Antibody Fv variants against a heavy metal-associated domain protein

The starting design was an antibody Fv modelled with loops from both chains resting on a helix of its target, a heavy metal-associated domain protein from Eubacteriales. The structures and outcomes here were all predicted by computer, and none was measured in an assay. Numbering runs sequentially along each chain and follows no antibody scheme.

Target: MKQYNITGMSCAACQARVEKAVSKLPGVSDCSVSLLTNSMGVEGSANSSDIINAVENAGYGASLRGDGQKSKDNTGTFSQSFSEAEEALKDKETPLLKKGL

Starting design: VH: QVQLQESGPGLVKPSQTLSLTCSFSGFSLTDSDVAVGWIRQPSGKGLEWLAHIFYNDDAVYNPSLKSRLTISKDTSKNQVSLKITSVTAADTAVYFCARLATVELSFDSWGQGTLVTVSS VL: DIQMTQSTSSLSASVGDRVTITCRASQSIGHDLNWYQQKPGKAVKLLIYWASSLQSGVPSRFSGSGSGTDYTLTISSLQQEDFATYFCQQDYDEAFTFGQGTKLEIK

In silico complex, binder last:
Amino acid sequence: MKQYNITGMSCAACQARVEKAVSKLPGVSDCSVSLLTNSMGVEGSANSSDIINAVENAGYGASLRGDGQKSKDNTGTFSQSFSEAEEALKDKETPLLKKGL
Amino acid sequence: QVQLQESGPGLVKPSQTLSLTCSFSGFSLTDSDVAVGWIRQPSGKGLEWLAHIFYNDDAVYNPSLKSRLTISKDTSKNQVSLKITSVTAADTAVYFCARLATVELSFDSWGQGTLVTVSS
Amino acid sequence: DIQMTQSTSSLSASVGDRVTITCRASQSIGHDLNWYQQKPGKAVKLLIYWASSLQSGVPSRFSGSGSGTDYTLTISSLQQEDFATYFCQQDYDEAFTFGQGTKLEIK
Repeated sequence: MKQYNITGMSCAACQARVEKAVSKLPGVSDCSVSLLTNSMGVEGSANSSDIINAVENAGYGASLRGDGQKSKDNTGTFSQSFSEAEEALKDKETPLLKKGL
Repeated sequence: QVQLQESGPGLVKPSQTLSLTCSFSGFSLTDSDVAVGWIRQPSGKGLEWLAHIFYNDDAVYNPSLKSRLTISKDTSKNQVSLKITSVTAADTAVYFCARLATVELSFDSWGQGTLVTVSS
Repeated sequence: DIQMTQSTSSLSASVGDRVTITCRASQSIGHDLNWYQQKPGKAVKLLIYWASSLQSGVPSRFSGSGSGTDYTLTISSLQQEDFATYFCQQDYDEAFTFGQGTKLEIK
């Protein structure tokens, strides 16, 4: 299961549009989007670049979580911290709650 | 199994407010997988989408009717309500509630509909 | 608003016929098109979503095709229970709109 950060998604209708765009891709078996965390978990064989492109074509931003770039505050200044330990922590815990349903 | 049932007043006088309730079972409005909406059909005519509401009270309205519509929900009762203000004869229709499957963006389960007549 | 046009308001066919019902959008809507079946006294039934995906529990004689502005619903071998009115609906923008319907009458 891979995790993505989503930008520009502010409402449940936006959330539904992101889920639709990704769920239509070949190789996606499950897609869970969270407004609370502005994130998305995707299961299946689809590659990350196709997933990111699908979200961008729907009018939103997406990036694979833990790829070495960090954004803490979309309205403020960030300090970049190296994300290797962060990737390991994030990949396994937070987004899997929706899958358990 | 998913079931939805509309209830409404049957007859409403012009200029009054029309209130409708959708009671549903087999699912809950508790996460992003579904929404509940309203569609109407005047006699012998096509379908017109009115509004739908998500688990977090976000709502989407038909822009041509938006100033007259209010959709709301009571999650614990599995109910969604629609109000239409200042009704006229043009609001005479069968009113359906339906579940919107949010991934497909399609209405995958519908109630039987309830007729509302606006007449003096 | 995106206008959805079903140019044929009614058509007649015999059991076993291949039937096509058309729907046209006033602008490109990609694959954001759903098909519904309405029978008198029955709840409306979703048949097709995403232009061509068959809803669970719908007989395989139903199929959808098209992209852009022109869409078709096809019934490959018409059955007696397929007598109904059929509607297309776009979900491309937030202001969902339906076609006016095509009534299928069985001879």

The heavy chain covered the early part of the helix. Heavy Phe54 lay against target Ala12 and Ala13, heavy Asp58 hydrogen-bonded to the backbone of target Ala12, and heavy Ser32 to target Gln15. Further along, heavy Val103 met target Glu19, and heavy Leu105 rested on target Arg17 and Lys20. The light chain faced the basic residues. Light Asp32 formed salt bridges with target Lys20 and Lys24, light Asp91 also paired with target Lys20, and light Trp50 covered target Ser23 and Lys24. The backbone of light residues 91 to 93 hydrogen-bonded to target Arg17.

Heavy Thr102→Ser / light Glu94→Gly came out behind the starting design in the prediction. Heavy Thr102 had only grazed target Ala16, and light Glu94 had brushed target Ala13 and Arg17. The variant could not be placed reliably, and such faint contacts do little to explain the loss, though glycine may have loosened CDR-L3.

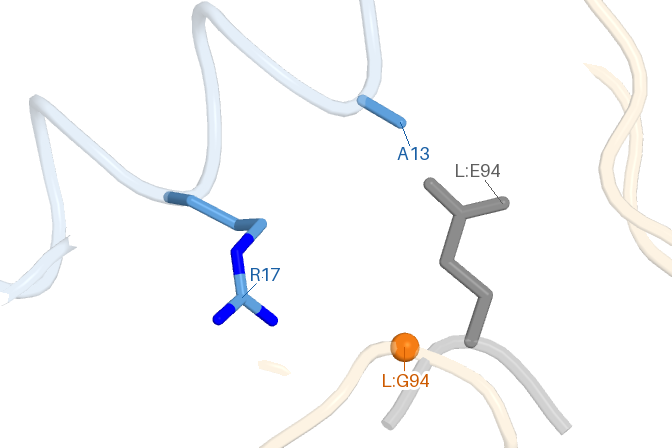
Light Glu94→Gly beside target Ala13 and Arg17, with the old side chain in gray, the new one in orange and target residues in blue. Each close-up shows one of several predicted models, with close polar atoms joined by dashes; the discussion ignores those that don't recur across predictions.

With light His31→Asp / light Asp93→Thr, predicted binding was far stronger. Light His31 had made no lasting contact, whereas the aspartate lay against target Lys24 and formed a salt bridge with it. Light Thr93 kept the backbone hydrogen bond to target Arg17, and neighboring light Glu94 gained a salt bridge to that arginine. Better charge pairing is a plausible cause, although neither mutation was tested alone. Both were carried forward.

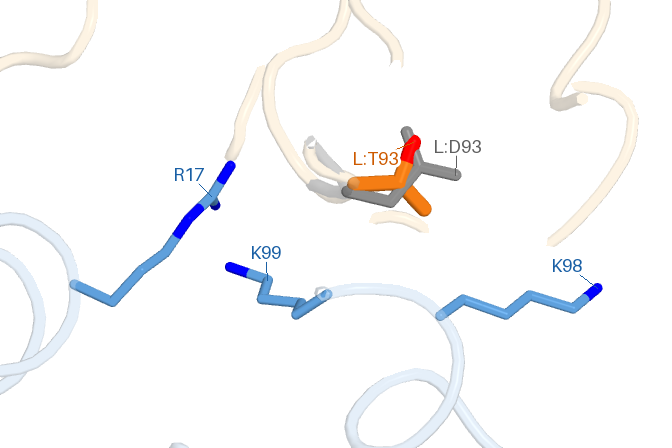
Light Asp93→Thr near target Arg17, Lys98 and Lys99, with the old binder laid onto the new pose.

Heavy Phe54→Ile / light Asp91→Glu / light Tyr92→Trp fell far behind the best design so far in the prediction. The original residues had covered target Ala12 and Ala13, paired with target Lys20 and offered backbone hydrogen bonds to target Arg17. No dependable pose emerged, and the damage could not be traced to any one mutation.

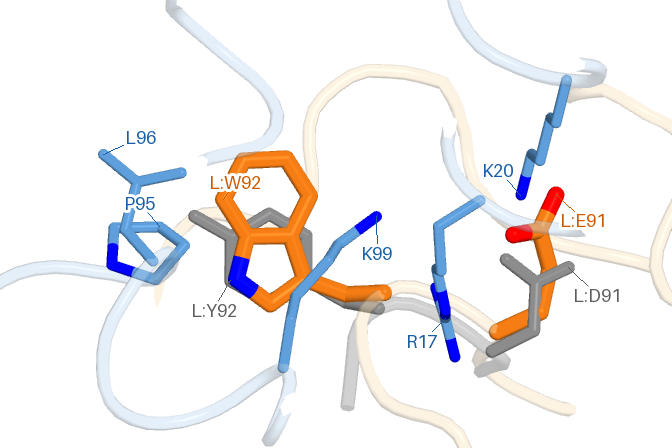
Light Tyr92→Trp / light Asp91→Glu laid onto the earlier design's pose, with target Arg17, Lys20, Pro95, Leu96 and Lys99.

Light Thr93→Trp lowered predicted affinity. The backbone hydrogen bond to target Arg17 survived, as it needs no particular side chain, but light Glu94 lost its salt bridge to the same arginine. The bulky indole may have disturbed the position of its acidic neighbor. The threonine stayed.

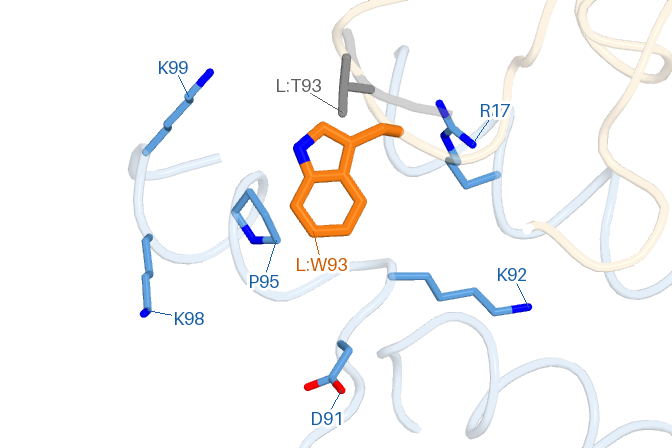
Light Thr93→Trp among target Arg17, Asp91, Lys92, Pro95, Lys98 and Lys99.

For light Asp32→Gln / light Trp50→Tyr / light Glu94→Gln, predicted binding was much weaker. The variant neutralized two acids that had paired with target Arg17, Lys20 and Lys24, and shrank the ring over target Ser23 and Lys24. Lost charge complementarity probably contributed, but the modelled complex was too uncertain to show what the new residues did.

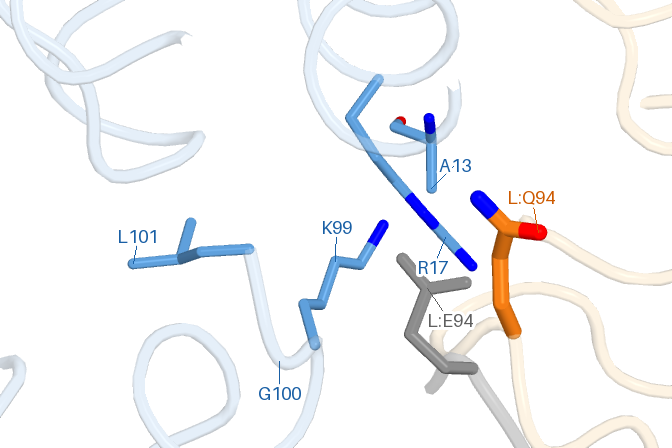
Light Glu94→Gln laid onto the earlier design's pose, with target Ala13, Arg17, Lys99, Gly100 and Leu101.

Heavy Leu105→Asp was expected to hurt badly. This CDR-H3 leucine had rested on target Arg17 and Lys20, and without it the Fv found no convincing placement. An acid might seem a natural partner for those residues, but arginine and lysine carry their charges on long hydrocarbon stems. The leucine probably covered those stems, which a short, charged side chain would do poorly.

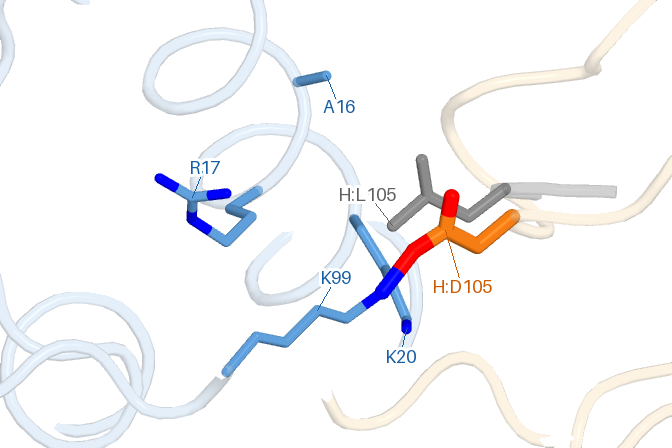
Heavy Leu105→Asp with target Ala16, Arg17, Lys20 and Lys99.

Heavy Tyr55→Phe trailed the best design so far in the prediction. In that design the CDR-H2 tyrosine hydrogen-bonded to target Gln15, whereas phenylalanine held no stable contact. The residues differ only by a hydroxyl, which suggests that the bond was useful. The salt bridge from light Glu94 to target Arg17 also disappeared, so the cost may not have been purely local.

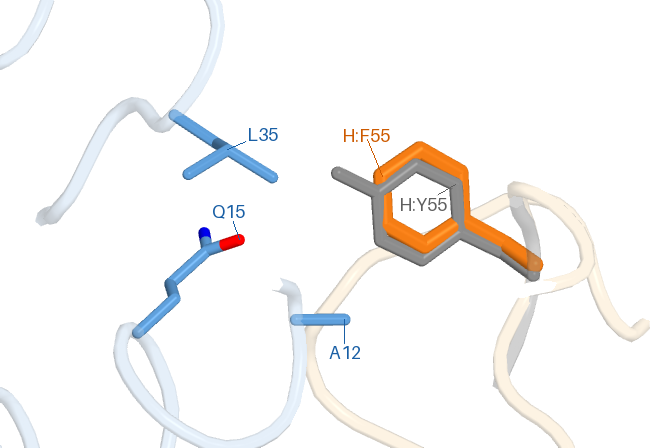
Heavy Tyr55→Phe near target Ala12, Gln15 and Leu35.

Light Trp50→Tyr / light Thr93→Trp weakened predicted binding sharply. The tyrosine lay against target Lys20 and Lys24, giving up the tryptophan's contact with target Ser23. Light Trp93 now only skimmed target Arg17, without the backbone hydrogen bond, and light Glu94 again lost its salt bridge. Light Thr93→Trp alone had cost less, so the smaller ring at light position 50 probably added to the loss.

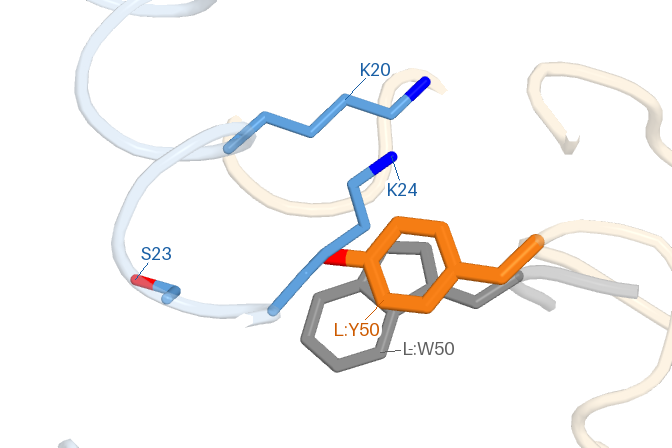
Light Trp50→Tyr beside target Lys20, Ser23 and Lys24.

With heavy Asp58→Ile, predicted affinity was far lower. The aspartate had sat against target Cys11 and Ala12 and hydrogen-bonded to the backbone of the latter. Backbone NH groups are exposed at the start of a helix and suit a small carboxylate, while isoleucine's side chain cannot accept a hydrogen bond. That is a likely explanation, though the variant gave no trustworthy pose.

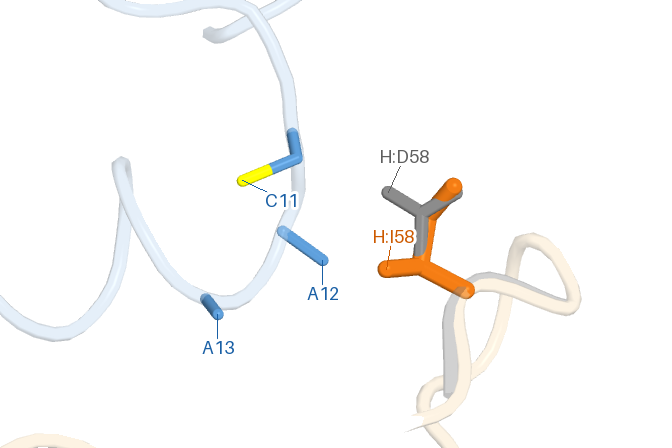
Heavy Asp58→Ile laid onto the earlier design's pose, with target Cys11, Ala12 and Ala13.

Heavy Asp33→Lys came out ahead in the prediction and was kept. The CDR-H1 aspartate had no consistent partner, but the longer lysine formed a salt bridge with target Glu19 and reached the backbone of target Cys31 on a nearby strand. This side of the site is acidic, so reversing the charge probably replaced a mild repulsion with an attraction. The gain came even though heavy Ser32 lost its hydrogen bond to target Gln15.

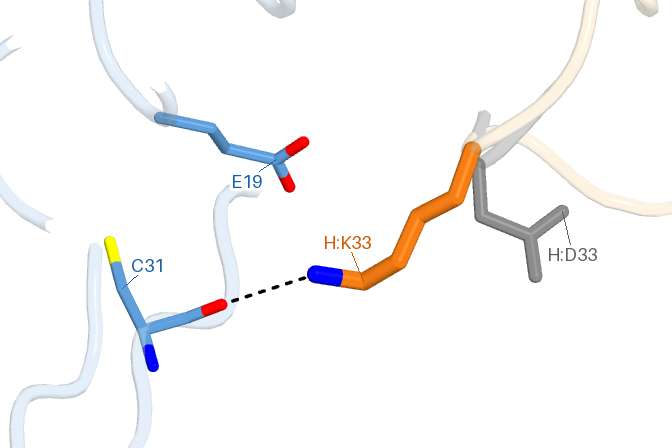
Heavy Asp33→Lys with target Glu19 and Cys31.

Heavy Tyr55→Thr gave weaker predicted binding than the best design so far. The tyrosine had both leaned on target Gln15 and hydrogen-bonded to it, and threonine, presumably too short to reach, did neither. Heavy Lys33 picked up a salt bridge to target Asp30, but this did not make up the difference. Together with the phenylalanine variant, the result suggests that the position needed a hydroxyl held out at the length of a ring.

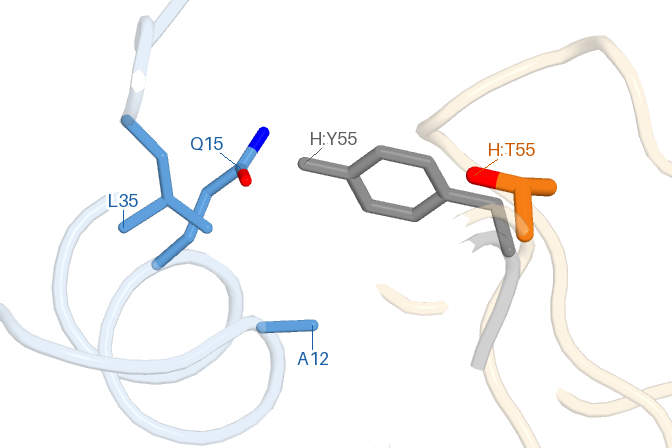
Heavy Tyr55→Thr near target Ala12, Gln15 and Leu35.

Heavy Phe54→Ile / heavy Asp58→Phe landed far behind in the prediction. It replaced both CDR-H2 residues that had covered target Cys11, Ala12 and Ala13, and the complex could no longer be modelled with confidence. Losing the aspartate alone had already been very costly, so the variant says little about isoleucine at heavy position 54.

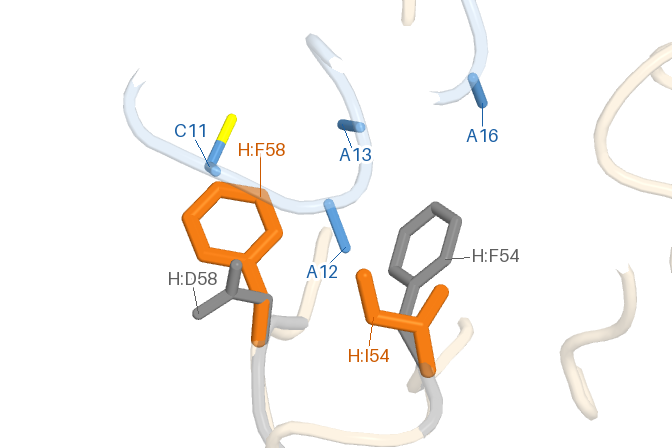
Heavy Asp58→Phe / heavy Phe54→Ile laid onto the earlier design's pose, with target Cys11, Ala12, Ala13 and Ala16.

Heavy Glu104→Ser / light Ser53→Arg / light Glu94→Asp raised predicted affinity, and all three mutations were carried forward. Their own contacts changed little. Heavy residue 104 still only brushed target Lys20, light residue 53 still had no regular partner, and light Asp94 preserved the salt bridge to target Arg17. The gains appeared elsewhere, as heavy Thr102 settled against target Ala16 and hydrogen-bonded to target Glu19, and heavy Lys33 paired with target Asp30. The loops may have seated a little differently, but no single mutation can be credited.

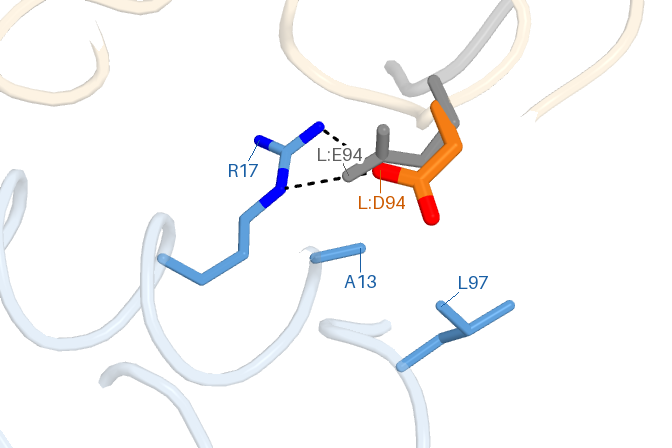
Light Glu94→Asp with target Ala13, Arg17 and Leu97.

Light Tyr92→Phe left predicted binding essentially unchanged and was not adopted. The tyrosine had touched target Gly100 and Leu101 and hydrogen-bonded to their backbone. Phenylalanine lost those contacts and kept only its own backbone bond to target Arg17. The two target residues form the very end of the chain, which is often mobile, so holding them may have been worth little.

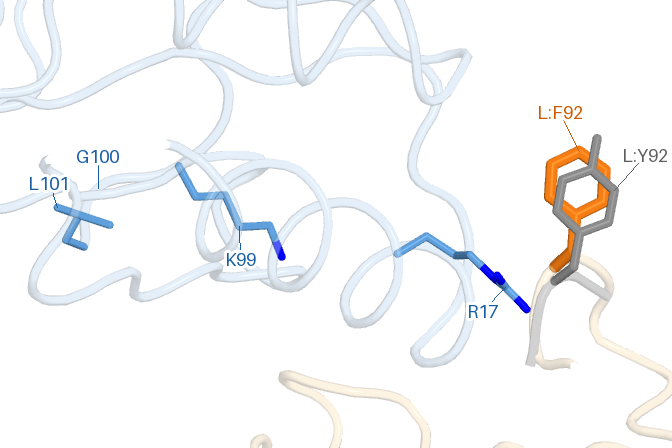
Light Tyr92→Phe beside target Arg17, Lys99, Gly100 and Leu101.

Heavy Ser104→Tyr / light Asp32→Asn / light Tyr92→Phe was expected to hurt. Heavy Tyr104 made no more of target Lys20 than the serine had, and light Phe92 shed the same contacts that had seemed dispensable before. Light Asn32, however, offered only a hydrogen bond to target Lys20 in place of salt bridges to target Lys20 and Lys24. That lost charge is the likeliest cause, although it was not tested separately.

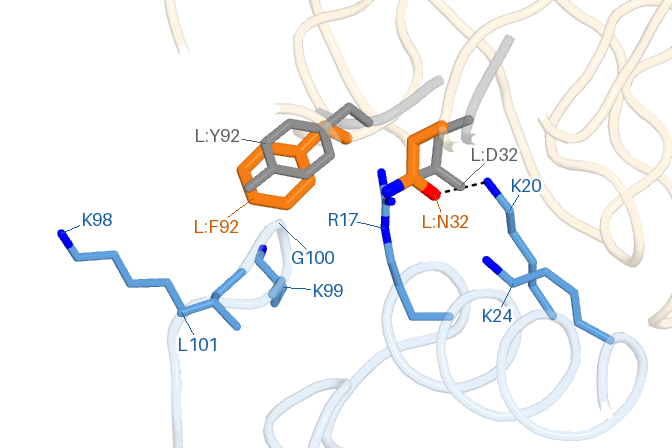
Light Tyr92→Phe / light Asp32→Asn with target Arg17, Lys20, Lys24 and Lys98 to Leu101.

Heavy Lys33→Asn / light Tyr92→Leu came out about level in the prediction, and the best design so far stayed as it was. Light Leu92 retained the backbone bond to target Arg17 while letting go of the target's last two residues. Heavy Asn33 only grazed target Glu19 and lost the lysine's bonds to target Asp30 and Cys31. The contacts do not explain why this cost so little. Perhaps part of the earlier gain at heavy position 33 came simply from removing the aspartate.

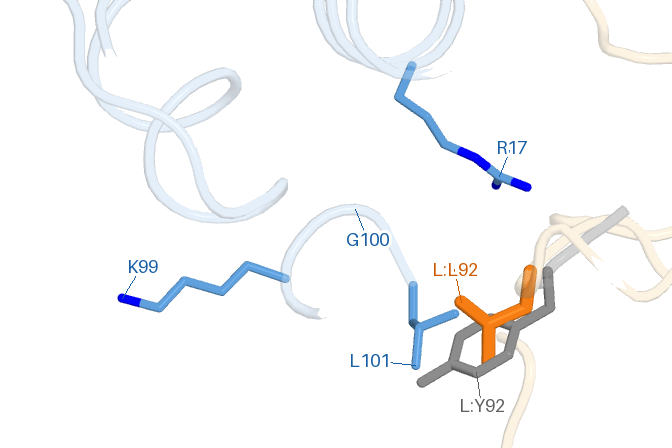
Light Tyr92→Leu beside target Arg17, Lys99, Gly100 and Leu101.

For heavy Phe54→Tyr / heavy Ser104→Glu / light Asp94→Ile, predicted affinity was much lower. Heavy Tyr54 still covered target Ala12 and Ala13, and heavy Glu104 remained at the fringe of target Lys20, but light Ile94 could not form the salt bridge to target Arg17. Heavy Thr102 also lost its hold on target Ala16 and Glu19, as did heavy Lys33 on target Asp30. The missing acid probably mattered, though the other mutations may have shared in the loss.

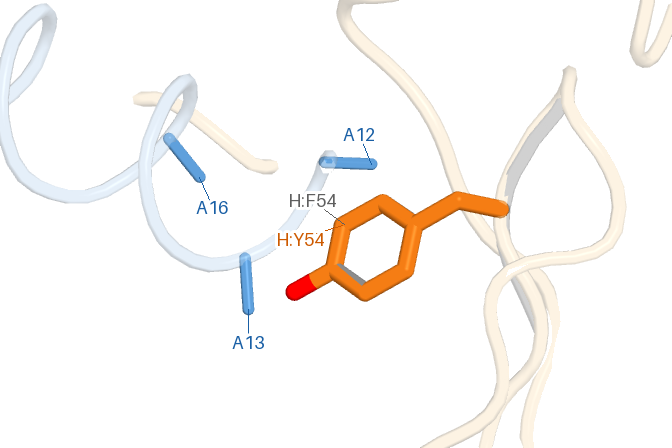
Heavy Phe54→Tyr near target Ala12, Ala13 and Ala16, with the old binder laid onto the new pose.

Heavy Phe54→Leu / heavy Tyr55→Phe / heavy Asn56→Asp made predicted binding far weaker. Heavy Leu54 reached target Ala12 but no longer Ala13, and heavy Phe55 lay against target Ala12 and Gln15 without a hydrogen bond. Heavy Asp58 lost contact with target Cys11, and light Tyr92 lost its backbone bond to target Arg17. There were gains too: heavy Asp56 bonded to the backbone of target Ala12, which the asparagine had hardly touched, heavy Asp58 to that of target Ala13, and heavy Ser32 to target Gln15. These new hydrogen bonds apparently could not replace the original fit of CDR-H2.

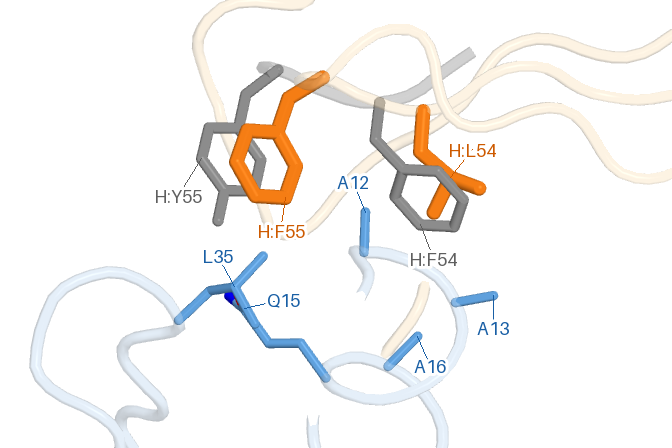
Heavy Tyr55→Phe / heavy Phe54→Leu with target Ala12, Ala13, Gln15, Ala16 and Leu35.

The best design overall combined heavy Asp33→Lys / heavy Glu104→Ser with light His31→Asp / light Ser53→Arg / light Asp93→Thr / light Glu94→Asp. Its predicted binding was far stronger than that of the starting design, and its interface was modelled with confidence.

Final design: VH: QVQLQESGPGLVKPSQTLSLTCSFSGFSLTDSKVAVGWIRQPSGKGLEWLAHIFYNDDAVYNPSLKSRLTISKDTSKNQVSLKITSVTAADTAVYFCARLATVSLSFDSWGQGTLVTVSS VL: DIQMTQSTSSLSASVGDRVTITCRASQSIGDDLNWYQQKPGKAVKLLIYWASRLQSGVPSRFSGSGSGTDYTLTISSLQQEDFATYFCQQDYTDAFTFGQGTKLEIK

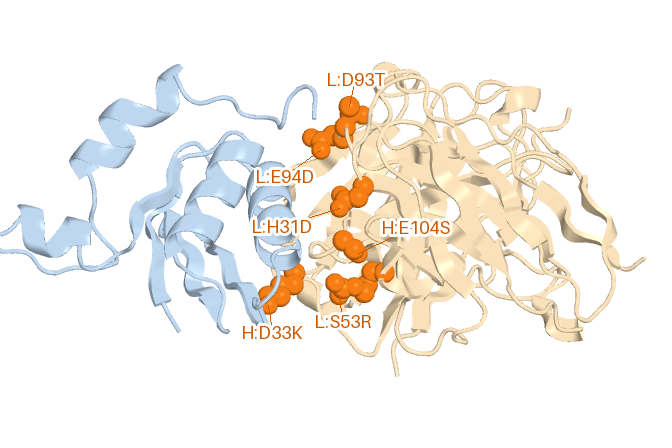
The whole final complex, with the target in pale blue, the binder in pale orange and the side chains that differ from the start as orange spheres.

Against this target, the predictions favored a binder that matched the charges along the helix. The basic patch suited aspartates at light positions 31, 32 and 91 for target Lys20 and Lys24, and an acid at light position 94 for target Arg17, which the CDR-L3 backbone also held. The same patch called for nonpolar cover from heavy Leu105 and probably the large ring of light Trp50. Beside target Glu19 and Asp30 the preference reversed, with lysine favored over aspartate at heavy position 33 and a neutral residue apparently tolerated. At the start of the helix, the preferred set was heavy Asp58 for the exposed backbone, heavy Tyr55 for target Gln15 and heavy Phe54 over the two alanines, although the last was never changed alone. Heavy Thr102 added contacts in the middle of the helix, while light position 92 accepted phenylalanine or leucine. The predictions argued against neutralizing the light-chain acids that formed salt bridges, putting an acid at heavy position 105 or a hydrophobic residue at heavy position 58, trimming heavy Tyr55, and crowding light position 93 with tryptophan.